# Reading a nanobody interface, one mutation at a time

The target is a DUF4287 domain-containing protein from Alphaproteobacteria.

Target sequence: MSFQAYLDTIQAKTGLDADALKAGADAAGLAIGGVLKPDVKAGQVVAWGKDELGLGHGHAMAVYALLSGQRKPGD

Starting nanobody, numbered sequentially along the chain: QLQLVESGGGLVQAGGSMRLSCAASGSISFLVMGWHRQAPGKQRELVAAISPRGTDYDDSVKGRFTISRDNTKNTVYLQMNSLKVEDTAVYYCARLRVANYRAKYWGQGTQVTVSS

Predicted structure:
């Protein structure tokens, strides 16, 4: 499954595209300007994705990949 | 965490209107925000919610209440028209989880009292 397919599923479930996920992470105190704070660990992002967005582990990890810059839309 | 401060409550006669405001300490543009109410002796219940994708209302208030927001002022509103005595409650602004609209945190509440 491509990274974009994960983002598409997240958007279908939550209504949030990549920009909205970044803004949501900012509001949650995990990021500044859509970039993860240096002290935020993958587990914190995954927990947020599960609790806030109702995502399974794989999709929550995709959110981490997006916010950490490891992946980008279209990958 | 956003700080949420409600205002605009008070006493109003049945059939009247009232507008509640909720000032947030930061951006609400991509959040789910909502209003809950708690009548004496009852559980707190969701009245209305607003997200980037739209609005949702409890059936008991559809057509009478309108939730809106001004993202430039980080403020959520609840316009309440055609008020009934059963609308009497403490109204709480809340930040809601996207997944299930369960409240993550609340404001202090504002009393709305509708007299006959």
């Amino acid at each position: 499954m491509s990274f974009q397919a994960y983002l598409d599923t997240i958007q279908a479930k939550t209504g949030l595209d990549a920009d909205a996920l970044k803004a949501g992470a900012d509001a949650a105190g995990l990021a500044i300007g859509g970039v993860l704070k240096p002290d935020v660990k993958a587990g914190q992002v995954v927990a947020w994705g599960k609790d806030e967005l109702g995502l399974g582990h794989g999709h929550a990890m995709a959110v981490y990949a997006l916010l950490s810059g490891q992946r980008k839309p279209g990958d | 965490q956003l700080q949420l401060v409600e205002s605009g409550g008070g006493l109003v006669q049945a059939g009247g209107s009232m507008r509640l405001s909720c000032a947030a300490s930061g951006s609400i543009s991509f959040l789910v925000m909502g209003w809950h109410r708690q009548a004496p002796g009852k559980q707190r219940e969701l009245v209305a919610a607003i997200s980037p994708r739209g609005t949702d209302y409890d059936d008991s208030v559809k057509g009478r209440f309108t939730i809106s927001r001004d993202n430039t002022k980080n403020t959520v509103y609840l316009q309440m028209n055609s008020l009934k005595v059963e609308d009497t409650a403490v109204y709480y602004c809340a930040r809601l989880r996207v997944a299930n609209y369960r409240a993550k945190y609340w404001g202090q509440g504002t009393q709305v009292t509708v007299s006959s």

Every structure and every change in binding here comes from computation, not measurement.

## 1. R95F

R95, in the binder's CDR3 loop, forms a salt bridge with target E52. Does R95F compromise binding relative to the parent sequence, our best design so far?

Yes, it is predicted to, and the variant has no reliable pose. An aromatic ring may fit poorly beside this acidic residue.

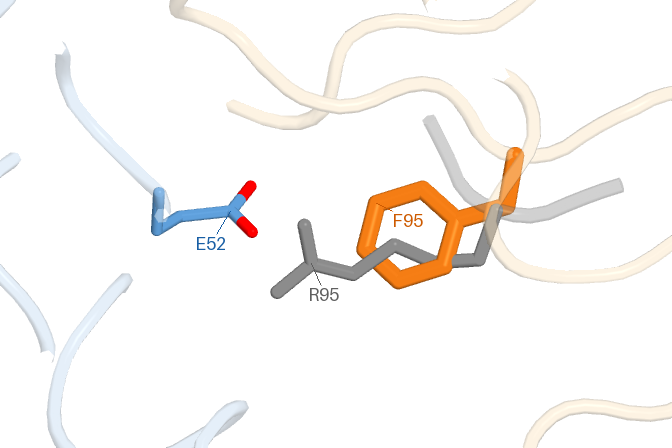
R95F near target E52, with the old side chain gray, the new one orange and the target's residues blue. Only one of the repeated predictions is pictured each time, with dashes for its possible hydrogen bonds; the text goes by what most predictions agree on, which may be fewer bonds.

## 2. A99N

In CDR3, A99 rests against target L53 and shares a backbone hydrogen bond with target E52. Can you work out how A99N affects recognition?

Predicted recognition suffers. The variant's placement is uncertain, but a larger, polar side chain plausibly makes a poor neighbour for leucine.

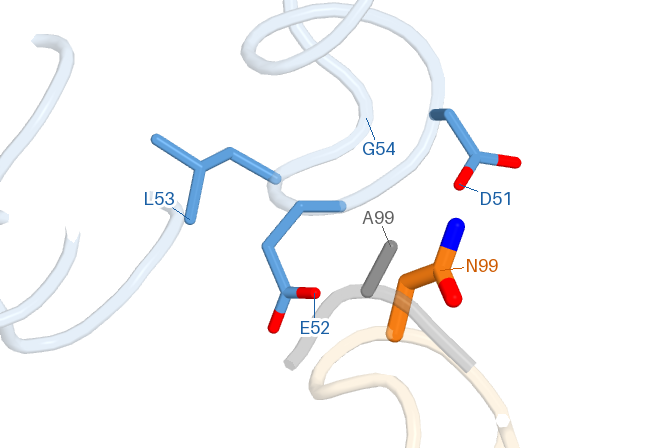
A99N laid onto the parent's pose, with target D51, E52, L53 and G54.

## 3. R95Y

Return to R95 and its salt bridge with target E52. Does R95Y disrupt association?

Yes, modelled association is disrupted, and no dependable pose emerges. Tyrosine's hydroxyl can donate a hydrogen bond, but that apparently does not offset the bulky ring.

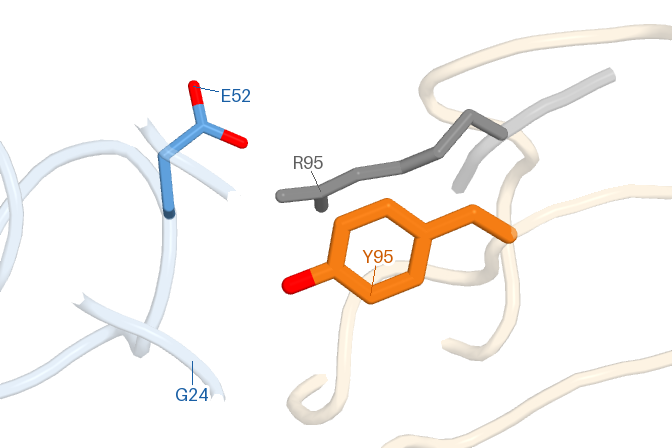
R95Y with target G24 and E52.

## 4. V98T

V98, in CDR3, touches target T14, E52 and L53, and its backbone hydrogen-bonds to E52. Could V98T give the target a stronger partner?

No, a weaker one is predicted, with its contacts unresolved. Threonine is nearly valine's shape, so exchanging a methyl for a hydroxyl probably costs hydrophobic packing.

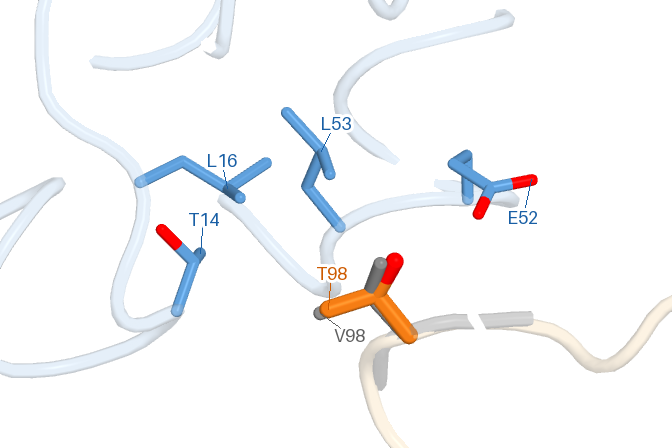
V98T laid onto the parent's pose, with target T14, L16, E52 and L53.

## 5. V98Q

Now glutamine replaces that valine amid target T14, E52 and L53. Would V98Q be a step backward?

Yes, computed binding worsens sharply. Without a trustworthy structure, we can only infer that this largely nonpolar patch cannot repay an amide for the water it sheds.

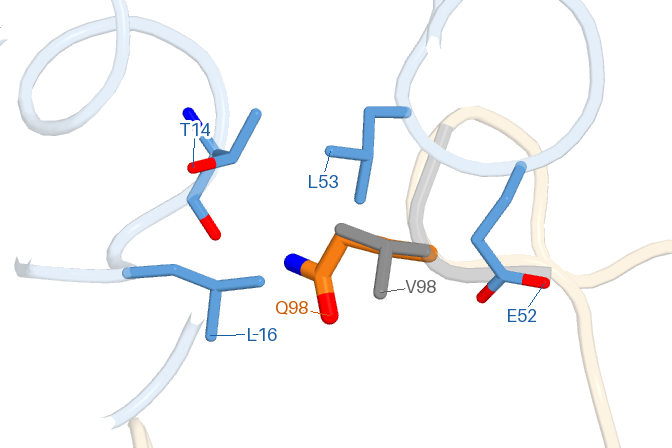
V98Q laid onto the parent's pose, with target T14, L16, E52 and L53.

## 6. R97A

R97, also in CDR3, forms a salt bridge with target D51 and lies against target E52. Would you expect the R97A variant to bind less well?

Yes, weaker binding is expected. The pose is uncertain, but alanine presumably lacks the reach and polarity to engage these residues.

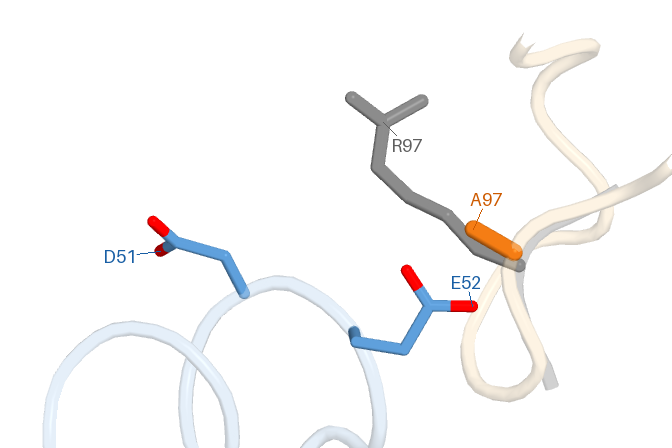
R97A with target D51 and E52.

## 7. R97Q

Glutamine offers a neutral replacement for the arginine contacting target D51 and E52. Does R97Q compromise binding?

No, it roughly matches the parent sequence in the prediction, and R97 stays. Q97 hydrogen-bonds to the backbone of target D51, suggesting that a long polar side chain can make up for the salt bridge.

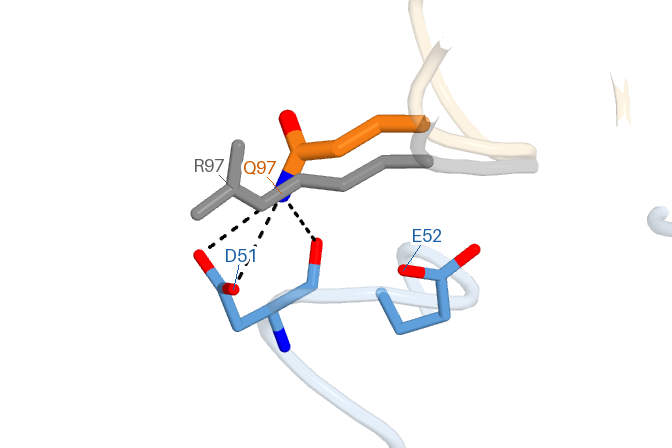
R97Q with target D51 and E52.

## 8. R97G

Suppose we remove the side chain that meets target D51 and E52 altogether. What does R97G do to recognition?

Recognition is predicted to suffer, and the binder cannot be placed with confidence. Glycine has no reach and may also loosen the loop.

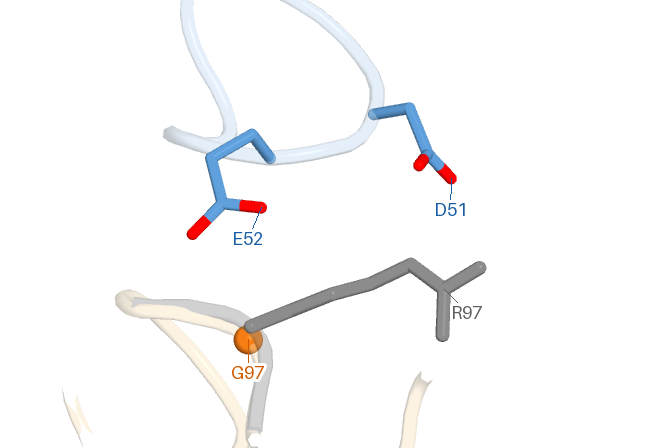
R97G laid onto the parent's pose, with target D51 and E52.

## 9. R53W

Over in CDR2, binder R53 leans on G15 in a target loop. Does R53W disrupt association?

Yes, predicted association is severely disrupted. No convincing pose shows why, though a broad, rigid ring may be unable to follow the loop as flexible arginine can.

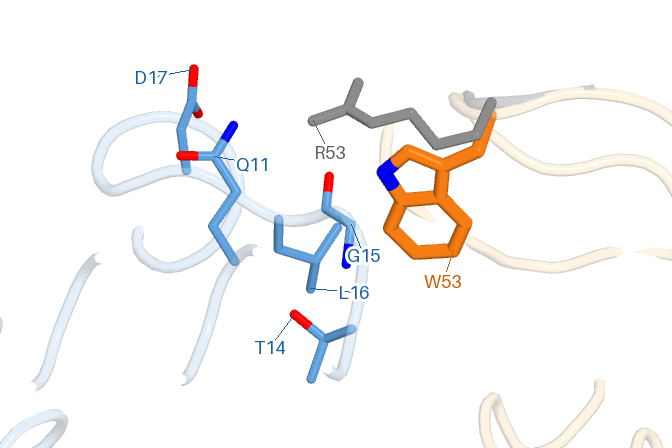
R53W laid onto the parent's pose, with target Q11, T14, G15, L16 and D17.

## 10. R97S

Consider R97 again, paired with target D51 and touching E52. Does R97S give the target a stronger partner?

No, the computed partner is weaker, with no settled binding geometry. Serine is polar but probably too short to reach D51.

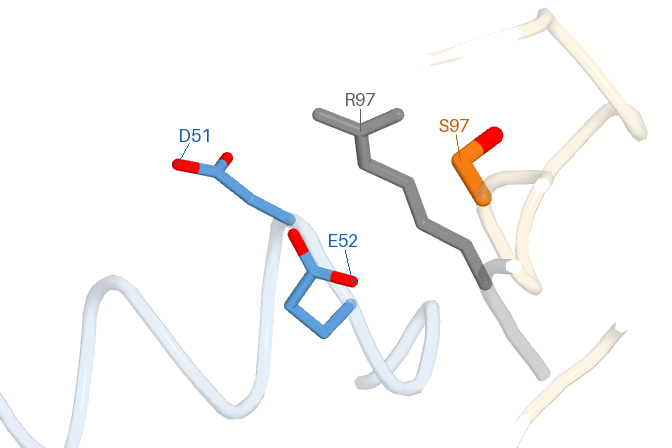
R97S with target D51 and E52.

## 11. R95A

Here the arginine bridging to target E52 shrinks to alanine. Would R95A be a step backward?

No, the prediction is more like standing still, and the parent sequence is retained. A95 makes no lasting contact and binder R97 loses its bridge to target D51, while binder P52 and K104 gain packing on target L16 and E52, respectively. The R95 bridge thus looks dispensable, which points to bulk as the trouble with the aromatics.

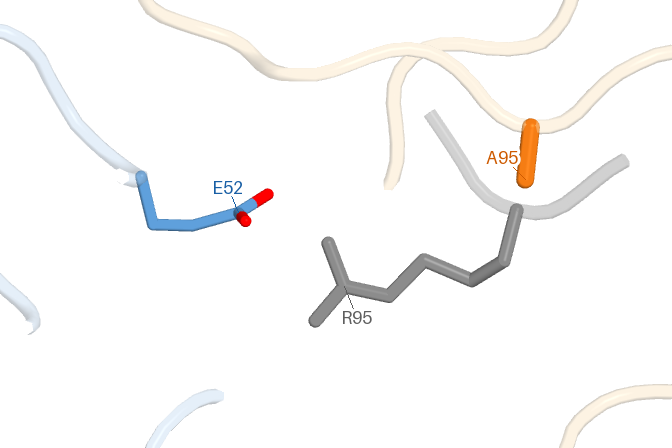
R95A with target E52.

## 12. F30V

F30, in CDR1, sits against A20 and A23 on a target helix. Would you anticipate weaker binding from F30V?

No, better binding is predicted, and this variant becomes the parent sequence. V30 touches the same alanines, so a compact hydrophobic group may simply fit this surface more comfortably.

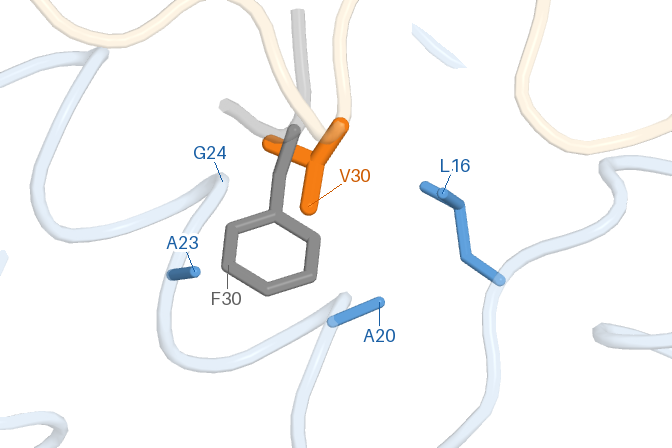
F30V with target L16, A20, A23 and G24.

## 13. R97K

In the new parent sequence, R97 still bridges to target D51. Does R97K compromise binding?

No, it is a predicted improvement, and we carry it forward. K97 keeps the salt bridge, and binder R53 gains a hydrogen bond to the backbone of target K13. Lysine preserves reach and charge, and its smaller tip may let the binder seat better.

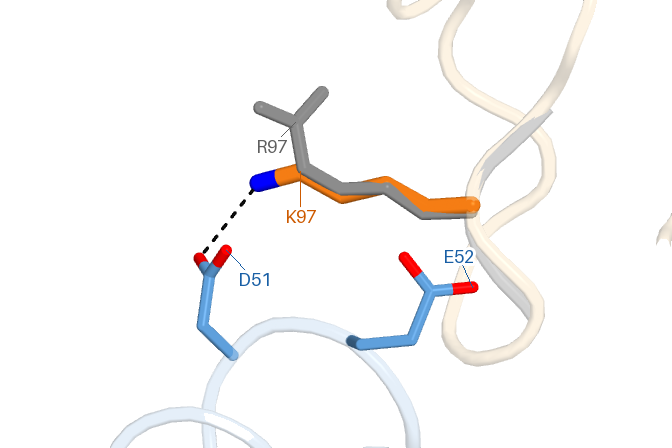
R97K with target D51 and E52.

## 14. L96T

L96, in CDR3, only grazes target E52. How do you suppose L96T affects recognition?

Modelled recognition suffers greatly, so leucine stays. T96 grazes E52 too, leaving the loss unexplained by target contacts. Perhaps leucine supports the loop's shape.

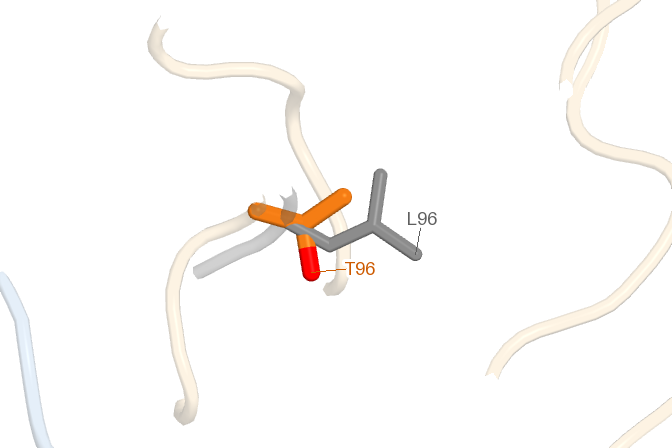
L96T, with no target residue close enough to draw.

## 15. V32A

V32, in CDR1, has no persistent contact with the target. Does V32A disrupt association?

No, predicted association is strongly promoted, and the mutation joins the parent sequence. A32 makes no steady contact either. Binder P52 takes over from R53 against target G15, and binder V98 stops packing against target E52. The benefit seems indirect, possibly because a smaller side chain lets the loops resettle.

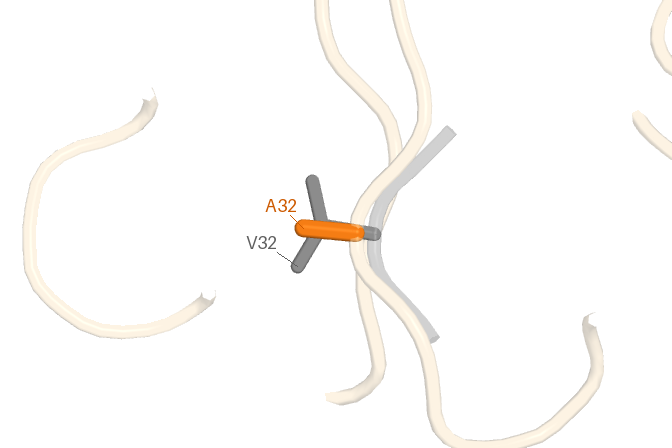
V32A, with no target residue close enough to draw.

## 16. V98L

V98 now nestles against target T14 and L53, its backbone still bonded to target E52. Could you say whether V98L makes a stronger partner?

It makes an equivalent one in the prediction, so valine remains. L98 keeps the backbone bonds and touches target T14, L16 and E52, while binder R53 loses its bond to target K13. Hydrophobic character seems to matter more here than exact shape.

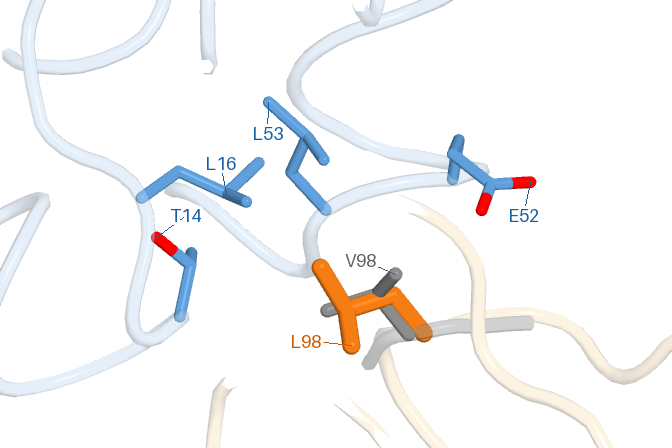
V98L with target T14, L16, E52 and L53.

## 17. R53N

Binder R53 now hydrogen-bonds to the backbone of target K13 and rests on target T14. Would R53N be a step backward?

Yes, computed binding worsens, and arginine is kept. N53 preserves both interactions and adds one with target G15, so the contacts do not explain the decline. Arginine's length or charge may contribute.

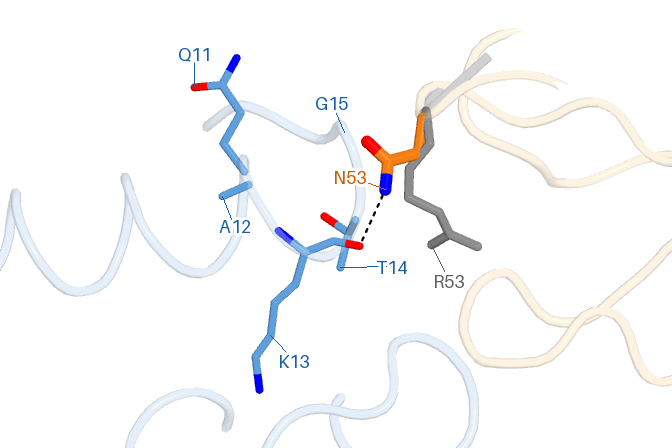
R53N with target Q11, A12, K13, T14 and G15.

## 18. K104Y

K104, in CDR3, forms a salt bridge with target E52. Would you expect K104Y to bind less well than the parent sequence?

Yes, much weaker binding is expected, and lysine stays. Y104 lies against E52 without pairing charges, and binder K97 also loses its bridge to target D51. Losing both likely loosens the hold on this acidic patch.

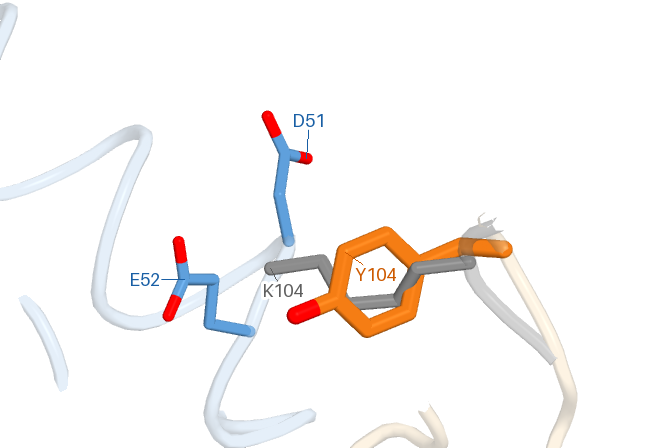
K104Y with target D51 and E52, the parent binder laid onto the variant's pose.

## What does this target want from a binder?

The best design carries F30V/V32A/R97K. Its interface is confidently modelled, and it is predicted to bind far better than the start.

Final sequence: QLQLVESGGGLVQAGGSMRLSCAASGSISVLAMGWHRQAPGKQRELVAAISPRGTDYDDSVKGRFTISRDNTKNTVYLQMNSLKVEDTAVYYCARLKVANYRAKYWGQGTQVTVSS

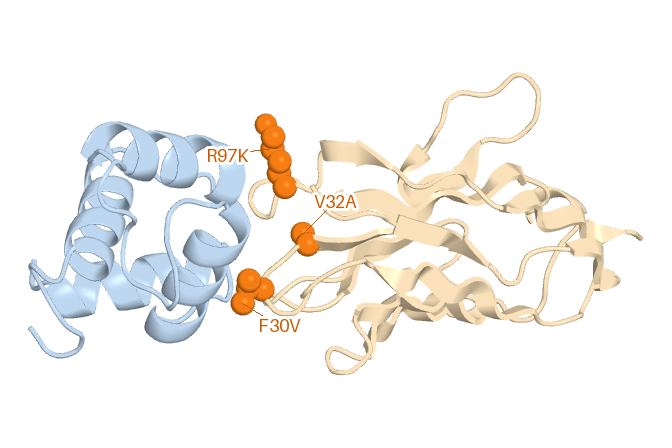
The final complex, with the target pale blue, the binder pale orange and side chains that differ from the start as orange spheres.

The predictions favor a CDR3 that meets target D51 and E52 with positive charge, particularly from K97 and K104. Binder R95 also pairs with E52, although alanine there is tolerated. Alongside, they favor nonpolar V98 and small A99, which cover target L53 while their backbones hydrogen-bond to E52.

Outside CDR3, they favor compact, hydrophobic V30 against target A20 and A23, with binder P52 and R53 along the target stretch from K13 to L16. Binder positions with little direct contact matter too: alanine is preferred at 32 and leucine at 96.

They disfavor aromatics at binder positions 53, 95 and 104, short side chains at 97, polar ones at 98 and 99, asparagine at 53 and threonine at 96.